The target is the Cupin 2 conserved barrel domain protein of Desulfocurvibacter africanus, or possibly one domain of it: MSESQEKASSRPGPSRKIVVLEDSFRVTEMTLPPGGEVRPHRHTWMTDVFYGLAGELLLKVEGQEAFRLACGASAEVRPGLLHGARNVGADEGRFLLVQHGGRYDFVEPSEDMAE

The starting design is a minibinder of 94 residues: MDKDKEIKNSKDFKEMKKYIIKALKSVLPDKSDEEVKEAVDNAKIIYFNKTKNDKFSKSIALLYFEPHLLFLIVSVFEKDGKVIKIDVNAIKKR

The predicted pose of the binder on its target:
């Protein structure tokens, strides 16, 4: 009688360590397990800056080639651009995320507009 | 307070300090060398991390300079003992 386990399954999401959380400036240390994902989304006002710390992370940004965010790498995503990240390695992935330049939001491609 | 002092006295941070000072001087060009050094000594350390292995090291420091409402992010990437890249990002608070 335990057939209710067919709920949506998705890749594991990030865990976060809050470093700064202010209206227009946010800093988090993000961790993704193997196969983990930050789902595609955009920010209306904020610029995202990613600093790779560990693991093999693949950053996908609208209109750009996929970018490996390895340790030593960094990337900037301007407001409005759809982006996401995925841990394509076998080990834990980590990155520092700095968000600045405006109010925080999290806009998904279709669901947020309907609701 | 004690954590900031421990980090600032660490070998890893001391090695970064010259890059942090240089970065701050470029962002605040009207400040004297002494003012810049004092600002770095008094800055709040928001984040500091050094990752290294046999091939490379990467240091990243995020400092907050309250008198200037300024966040400064400095990262230094080294490979085979040589600095390959220095990234600086200066962000005004609000």
């Amino acid at each position: 009688m335990s057939e209710s386990q067919e709920k949506a399954s998705s890749r594991p999401g990030p865990s976060r360590k809050i470093v700064v959380l202010e209206d227009s400036f946010r800093v988090t240390e993000m961790t993704l397990p193997p196969g983990g994902e930050v789902r595609p989304h955009r920010h209306t006002w904020m610029t995202d800056v990613f600093y790779g710390l560990a693991g093999e992370l693949l950053l996908k940004v609208e209109g750009q080639e996929a970018f490996r965010l390895a340790c030593g790498a960094s990337a900037e995503v301007r407001p409005g651009l759809l982006h996401g990240a995925r841990n394509v390695g076998a080990d834990e992935g980590r990155f520092l995320l700095v968000q600045h330049g405006g109010r925080y939001d999290f806009v998904e491609p279709s669901e947020d507009m309907a609701e | 307070m004690d954590k900031d002092k421990e980090i600032k006295n660490s070998k890893d941070f001391k090695e970064m300090k010259k890059y942090i000072i240089k970065a701050l001087k470029s962002v605040l060009p009207d400040k004297s060398d002494e003012e810049v050094k004092e600002a770095v000594d008094n800055a709040k350390i928001i984040y500091f991390n050094k990752t290294k292995n046999d091939k490379f090291s990467k240091s990243i420091a995020l400092l907050y300079f309250e008198p200037h409402l300024l966040f400064l992010i400095v990262s230094v990437f080294e490979k085979d003992g040589k600095v390959i890249k220095i990234d600086v990002n200066a962000i005004k608070k609000r």

The site lies mostly on the target's strands and is largely hydrophobic, with Val19, Phe25, Val27, Tyr51 and Leu96 among its residues and Glu22 and Glu29 supplying charge. The binder meets it with four strands and nearby loops. All structures and binding effects here are computed predictions, with no experiment behind them. Each design makes one substitution in the incumbent, the best design so far, and is compared with it.

We begin with Arg94Gln, which ranks about level with the starting design. This last residue of the binder only grazes target Ser24 as arginine, while the glutamine rests against target Gly101. Elsewhere, binder Thr51 loses touch with target Cys71. These contacts seem to matter little on balance, and the starting design remains the incumbent.

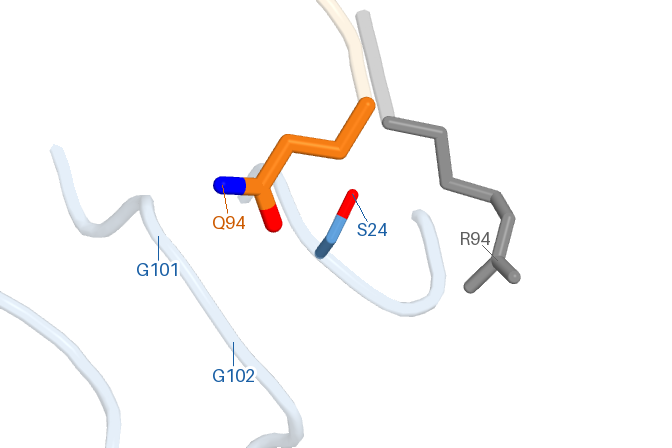
Arg94Gln near target Ser24, Gly101 and Gly102, with the old side chain in gray, the new one in orange and target residues in blue. Only one of the repeated predictions is pictured each time, with dashes for its possible hydrogen bonds; the text follows the consensus of the predictions, so the two can differ.

Lys93Pro is predicted to bind far worse. The binder's loop lysine forms a salt bridge with target Glu22, and with proline there is no reliable model of the complex. Proline removes the charge and also restricts the backbone, so either effect could be responsible.

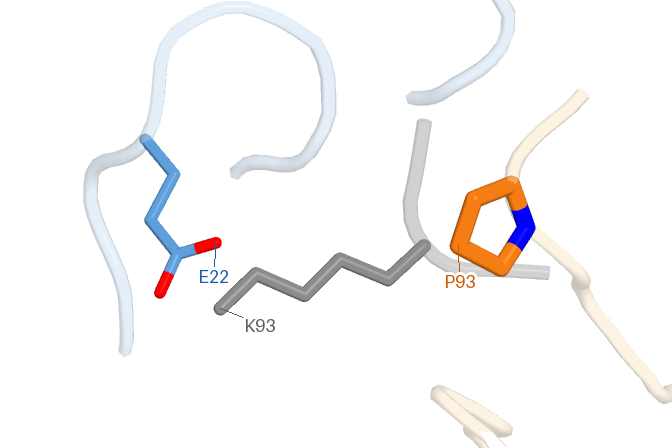
Lys93Pro beside target Glu22, with the variant overlaid on the incumbent's pose.

Asp87Tyr underperforms by a wide margin in silico. The aspartate, on the binder's fourth strand, hydrogen bonds to target Ser74, whereas the variant finds no convincing placement. A bulky ring may not fit where a short carboxylate meets a hydroxyl.

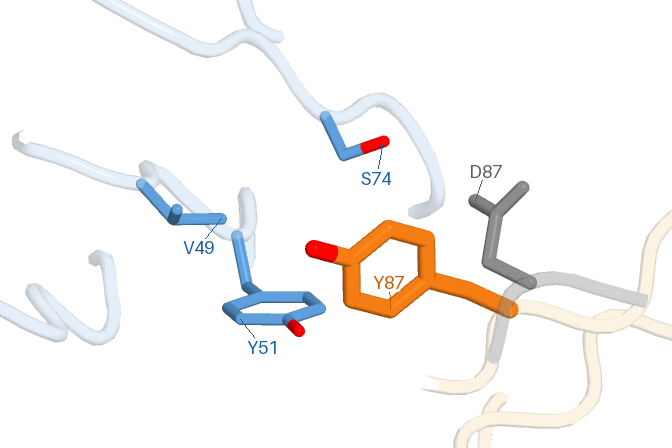
Asp87Tyr with target Val49, Tyr51 and Ser74.

Ile60Val ranks far lower. From the binder's second strand, the isoleucine lies against target Tyr51. Valine is only one carbon smaller, yet the binding mode becomes uncertain, suggesting that this spot needs the full reach of the longer side chain.

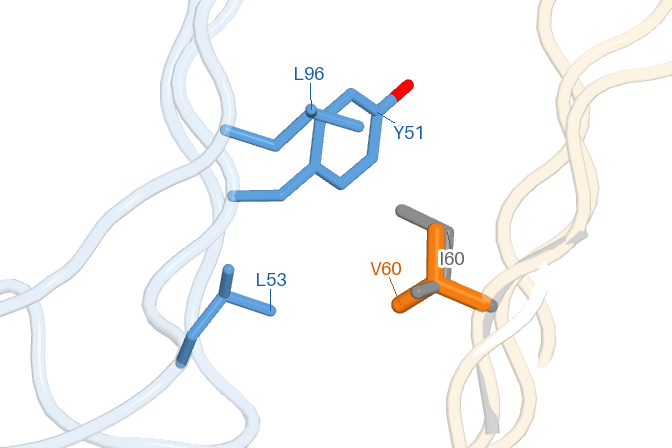
Ile60Val among target Tyr51, Leu53 and Leu96, superimposed on the incumbent's pose.

Thr51Glu makes no appreciable difference to the ranking. On the binder's first strand, the threonine's contact with target Cys71 gives way to a salt bridge with the target's Arg94, while binder Phe77 picks up Cys71. Exposed salt bridges often gain little because both charges must shed water, which may apply here. The threonine stays.

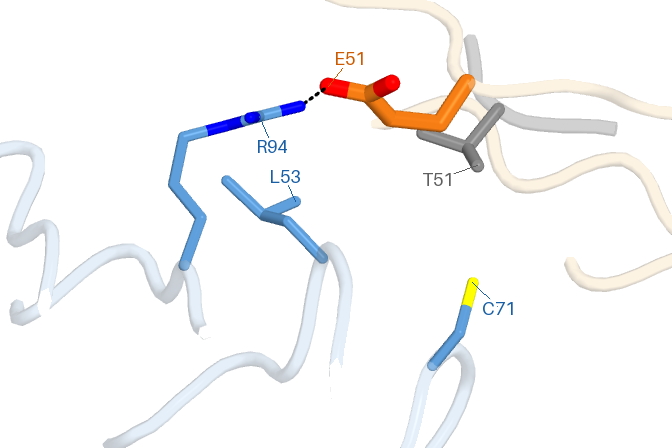
Thr51Glu with target Leu53, Cys71 and Arg94.

Ser75Gln outperforms the starting design in silico. The serine, on the binder's third strand, scarcely reaches target Tyr51, but the longer glutamine packs against it. Binder Ile46 also gains contact with target Val20, and binder Lys58 hydrogen bonds to the backbone of target Gly52, although binder Thr51 leaves target Cys71. Fuller coverage of the tyrosine is a plausible source of the gain, and this design becomes the incumbent.

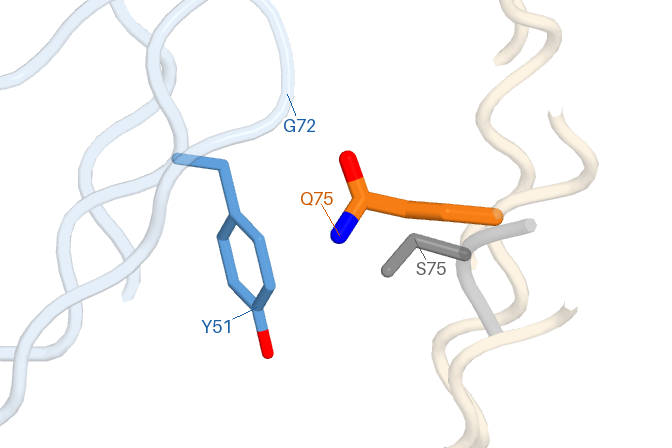
Ser75Gln beside target Tyr51 and Gly72.

With Ile91Thr, predicted binding is much worse. The isoleucine, on the binder's fourth strand, sits against the rings of target Phe25 and His100, and the variant has no dependable pose. Threonine keeps the branched shape that suits a strand, so the likely problem is the loss of nonpolar surface.

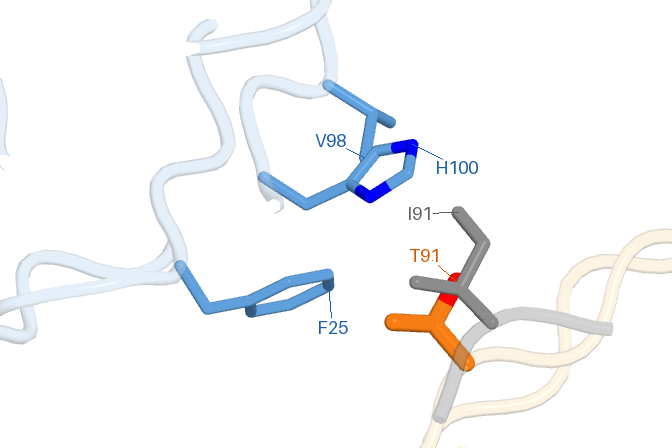
Ile91Thr with target Phe25, Val98 and His100.

Ile73Val performs much like the incumbent in silico and is not carried forward. Both side chains contact target Tyr51 from the binder's third strand. Compare position 60, where the same shortening beside the same tyrosine is very costly: position 73 appears to have slack that position 60 lacks.

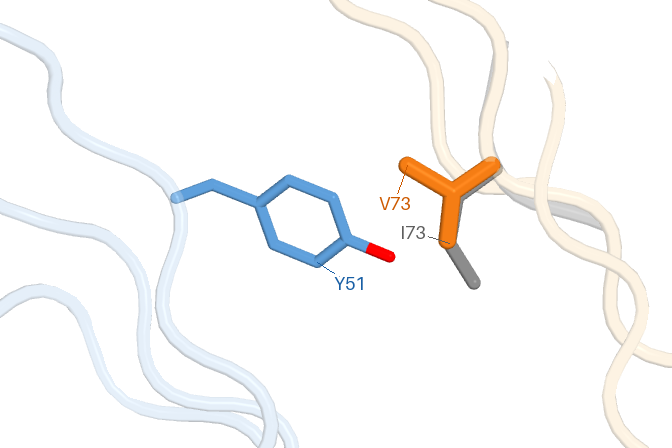
Ile73Val against target Tyr51.

Arg94Asn leaves the ranking essentially unchanged, so the arginine stays. Its faint contact with target Ser24 disappears, the asparagine makes no lasting contact of its own, and binder Lys58 stops packing against target Gly72. Together with the glutamine result, this suggests that the binder's final side chain contributes little.

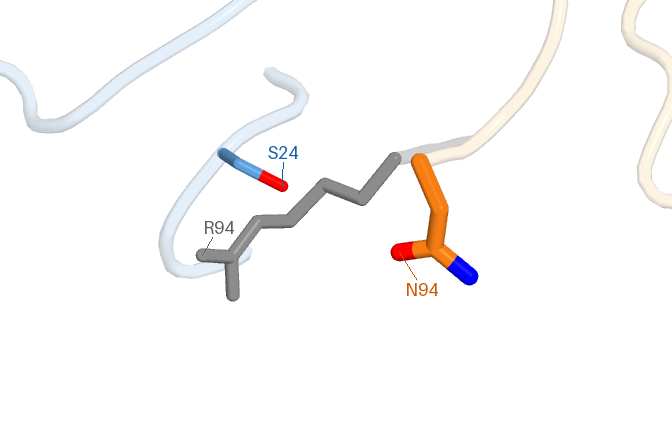
Arg94Asn near target Ser24.

Phe77Arg falls far below the incumbent in the ranking. The phenylalanine, on the binder's third strand, covers target Gly72, and with arginine the complex cannot be modelled with confidence. Glycine leaves backbone exposed for a flat ring to lie on, and a flexible, charged side chain is probably a poor replacement.

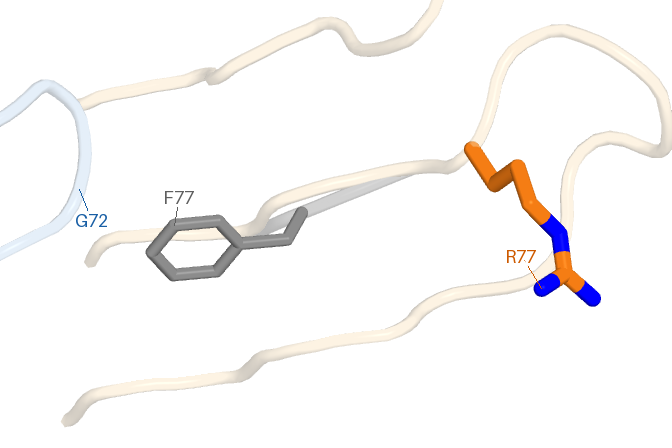
Phe77Arg at target Gly72, placed on the incumbent's pose.

Ile91Gln is predicted to bind far worse. Again the isoleucine's packing against target Phe25 and His100 gives way to an unreliable pose. Since a short polar residue and a longer one both fare badly, hydrophobic character seems to be what this position needs.

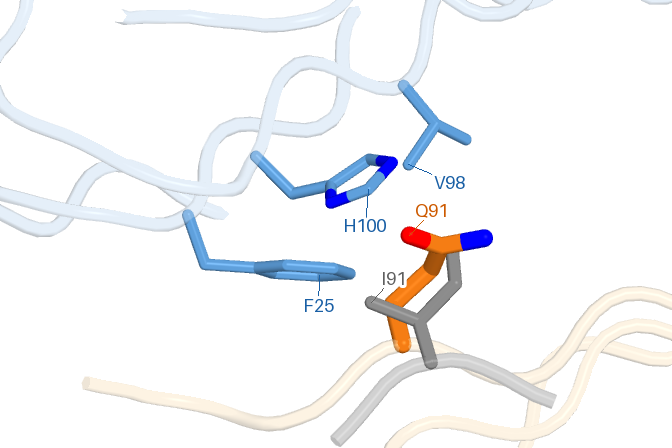
Ile91Gln with target Phe25, Val98 and His100.

Tyr47Lys underperforms heavily in silico. On the binder's first strand, the tyrosine packs against target Val19, Glu29 and Leu96 and hydrogen bonds to Glu29. Lysine could in principle pair with that glutamate, but no credible complex emerges. A favorable charge apparently cannot replace the ring.

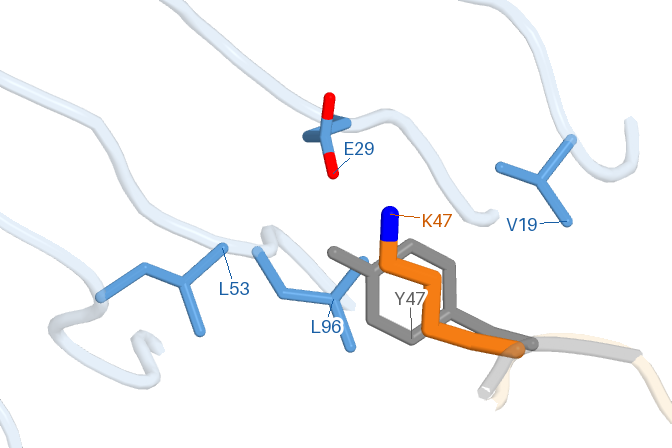
Tyr47Lys among target Val19, Glu29, Leu53 and Leu96, overlaid on the incumbent's pose.

Tyr47Ile ranks lower than the incumbent. The binder adopts a different pose, in which the isoleucine touches target Phe25 and Val98 instead of Val19, Glu29 and Leu96. Hydrophobicity alone seems insufficient to hold the original arrangement, perhaps because isoleucine has neither the reach nor the hydroxyl of tyrosine.

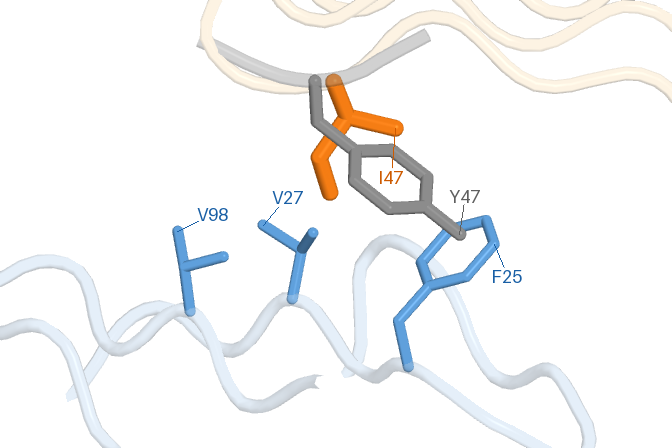
Tyr47Ile with target Phe25, Val27 and Val98, the earlier binder superimposed on the new pose.

For Ile60Thr, the prediction is much poorer binding. The packing against target Tyr51 is replaced by an uncertain binding mode, as it is with valine. Because valine is nonpolar and fares badly too, lost side chain volume explains the pair better than polarity does.

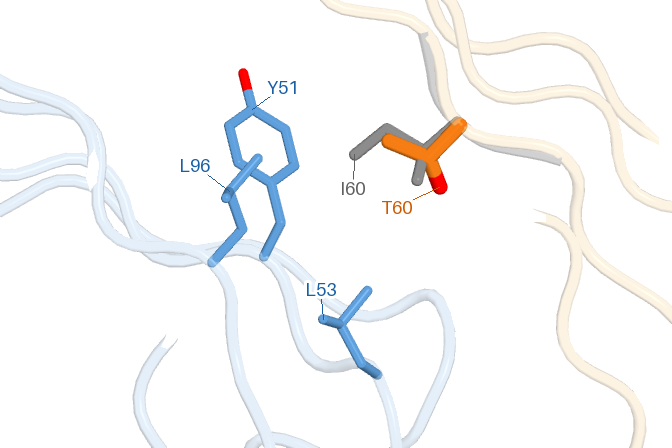
Ile60Thr among target Tyr51, Leu53 and Leu96, placed on the incumbent's pose.

Ile46Pro ranks higher and becomes the incumbent, keeping Gln75. Both residues touch target Val20 from the binder loop just before Tyr47, so the contacts do not explain the gain. Proline might steady the loop, but that is conjecture.

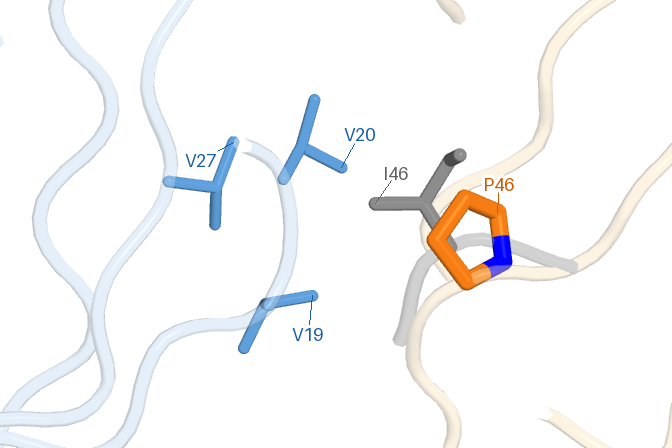
Ile46Pro with target Val19, Val20 and Val27.

Lys58Met is predicted to bind better. On the binder's second strand, methionine keeps the contact with target Gly72 but gives up the lysine's hydrogen bond to the backbone of Gly52. Meanwhile, binder Thr51 now packs against target Leu53 and hydrogen bonds to its backbone. An uncharged chain of similar length may be easier to bury here, letting its neighbor settle closer. The new incumbent carries Pro46, Met58 and Gln75.

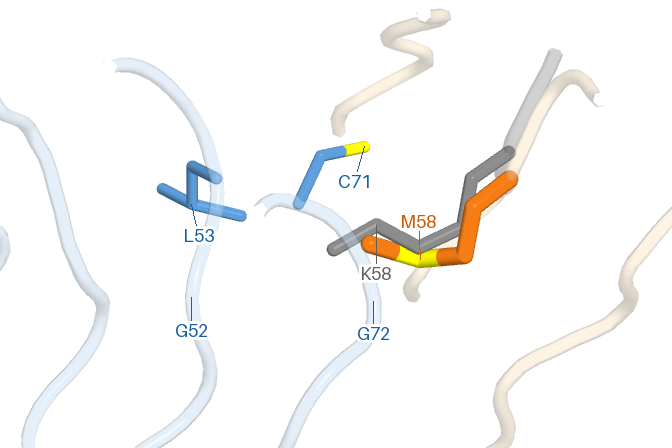
Lys58Met with target Gly52, Leu53, Cys71 and Gly72.

Pro46Phe ranks on a par with the incumbent, and proline is retained. The phenylalanine contacts target Val20 just as proline does. That such different side chains perform alike weakens the idea that proline's rigidity alone explains its advantage over isoleucine.

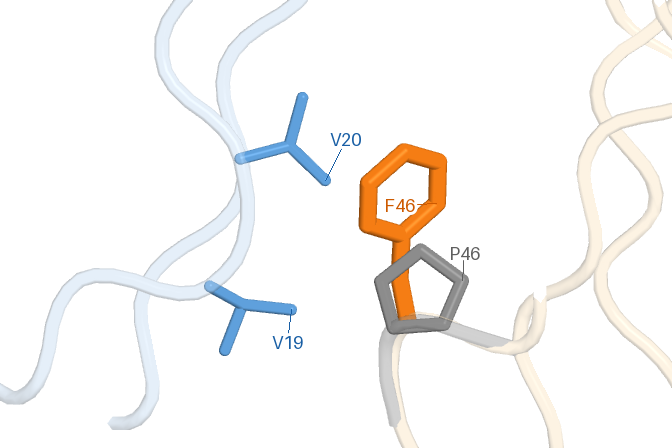
Pro46Phe beside target Val19 and Val20.

Tyr47Asn underperforms the incumbent in silico. Asparagine preserves the hydrogen bond to target Glu29 but loses the packing against Val19, Glu29 and Leu96. New hydrogen bonds, from binder Asn49 to target Arg94 and from binder Gln75 to the backbone of target Gly72, do not make up the difference. Taken together, the substitutions at position 47 suggest that tyrosine suits it by offering a broad ring and a hydrogen bond at once.

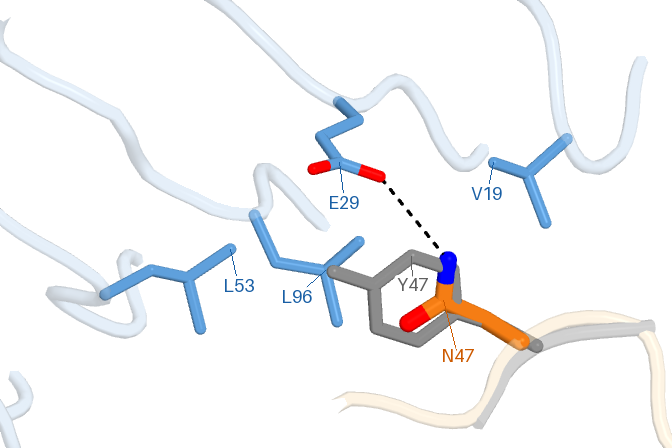
Tyr47Asn with target Val19, Glu29, Leu53 and Leu96.

The best design overall is Ile46Pro/Lys58Met/Ser75Gln, which ranks far above the start and has a confidently predicted interface: MDKDKEIKNSKDFKEMKKYIIKALKSVLPDKSDEEVKEAVDNAKIPYFNKTKNDKFSMSIALLYFEPHLLFLIVQVFEKDGKVIKIDVNAIKKR

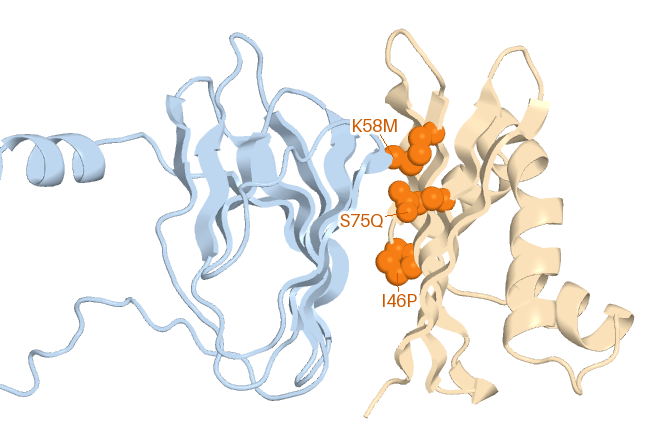
The final complex, with the target in pale blue, the binder in pale orange and the side chains that differ from the start as orange spheres.

What does this target want from a binder? The predictions favor close nonpolar packing across its strands. Binder positions 47, 60, 77 and 91 appear to carry the interface: tyrosine at 47 to cover target Val19 and Leu96 and hydrogen bond to Glu29, a full-length isoleucine at 60 against target Tyr51, phenylalanine at 77 over target Gly72, and isoleucine at 91 against target Phe25 and His100. Binder Phe56, Leu62 and Phe71 also make contact, but their importance is untested.

Around this core, the models prefer glutamine at binder position 75 to reach target Tyr51, methionine at 58 beside target Gly72, and proline or phenylalanine at 46 against target Val20. They support keeping binder Lys93 opposite target Glu22 and binder Asp87, though each is tested with only one drastic replacement, and Asp87's hydrogen bond is not among the final contacts. Binder positions 51, 73 and 94 tolerate the changes tried. The predictions argue against shortening Ile60, making position 91 polar, and trading the rings at 47 or 77 for charged side chains, and they suggest that an added salt bridge or hydrogen bond is no substitute for good packing.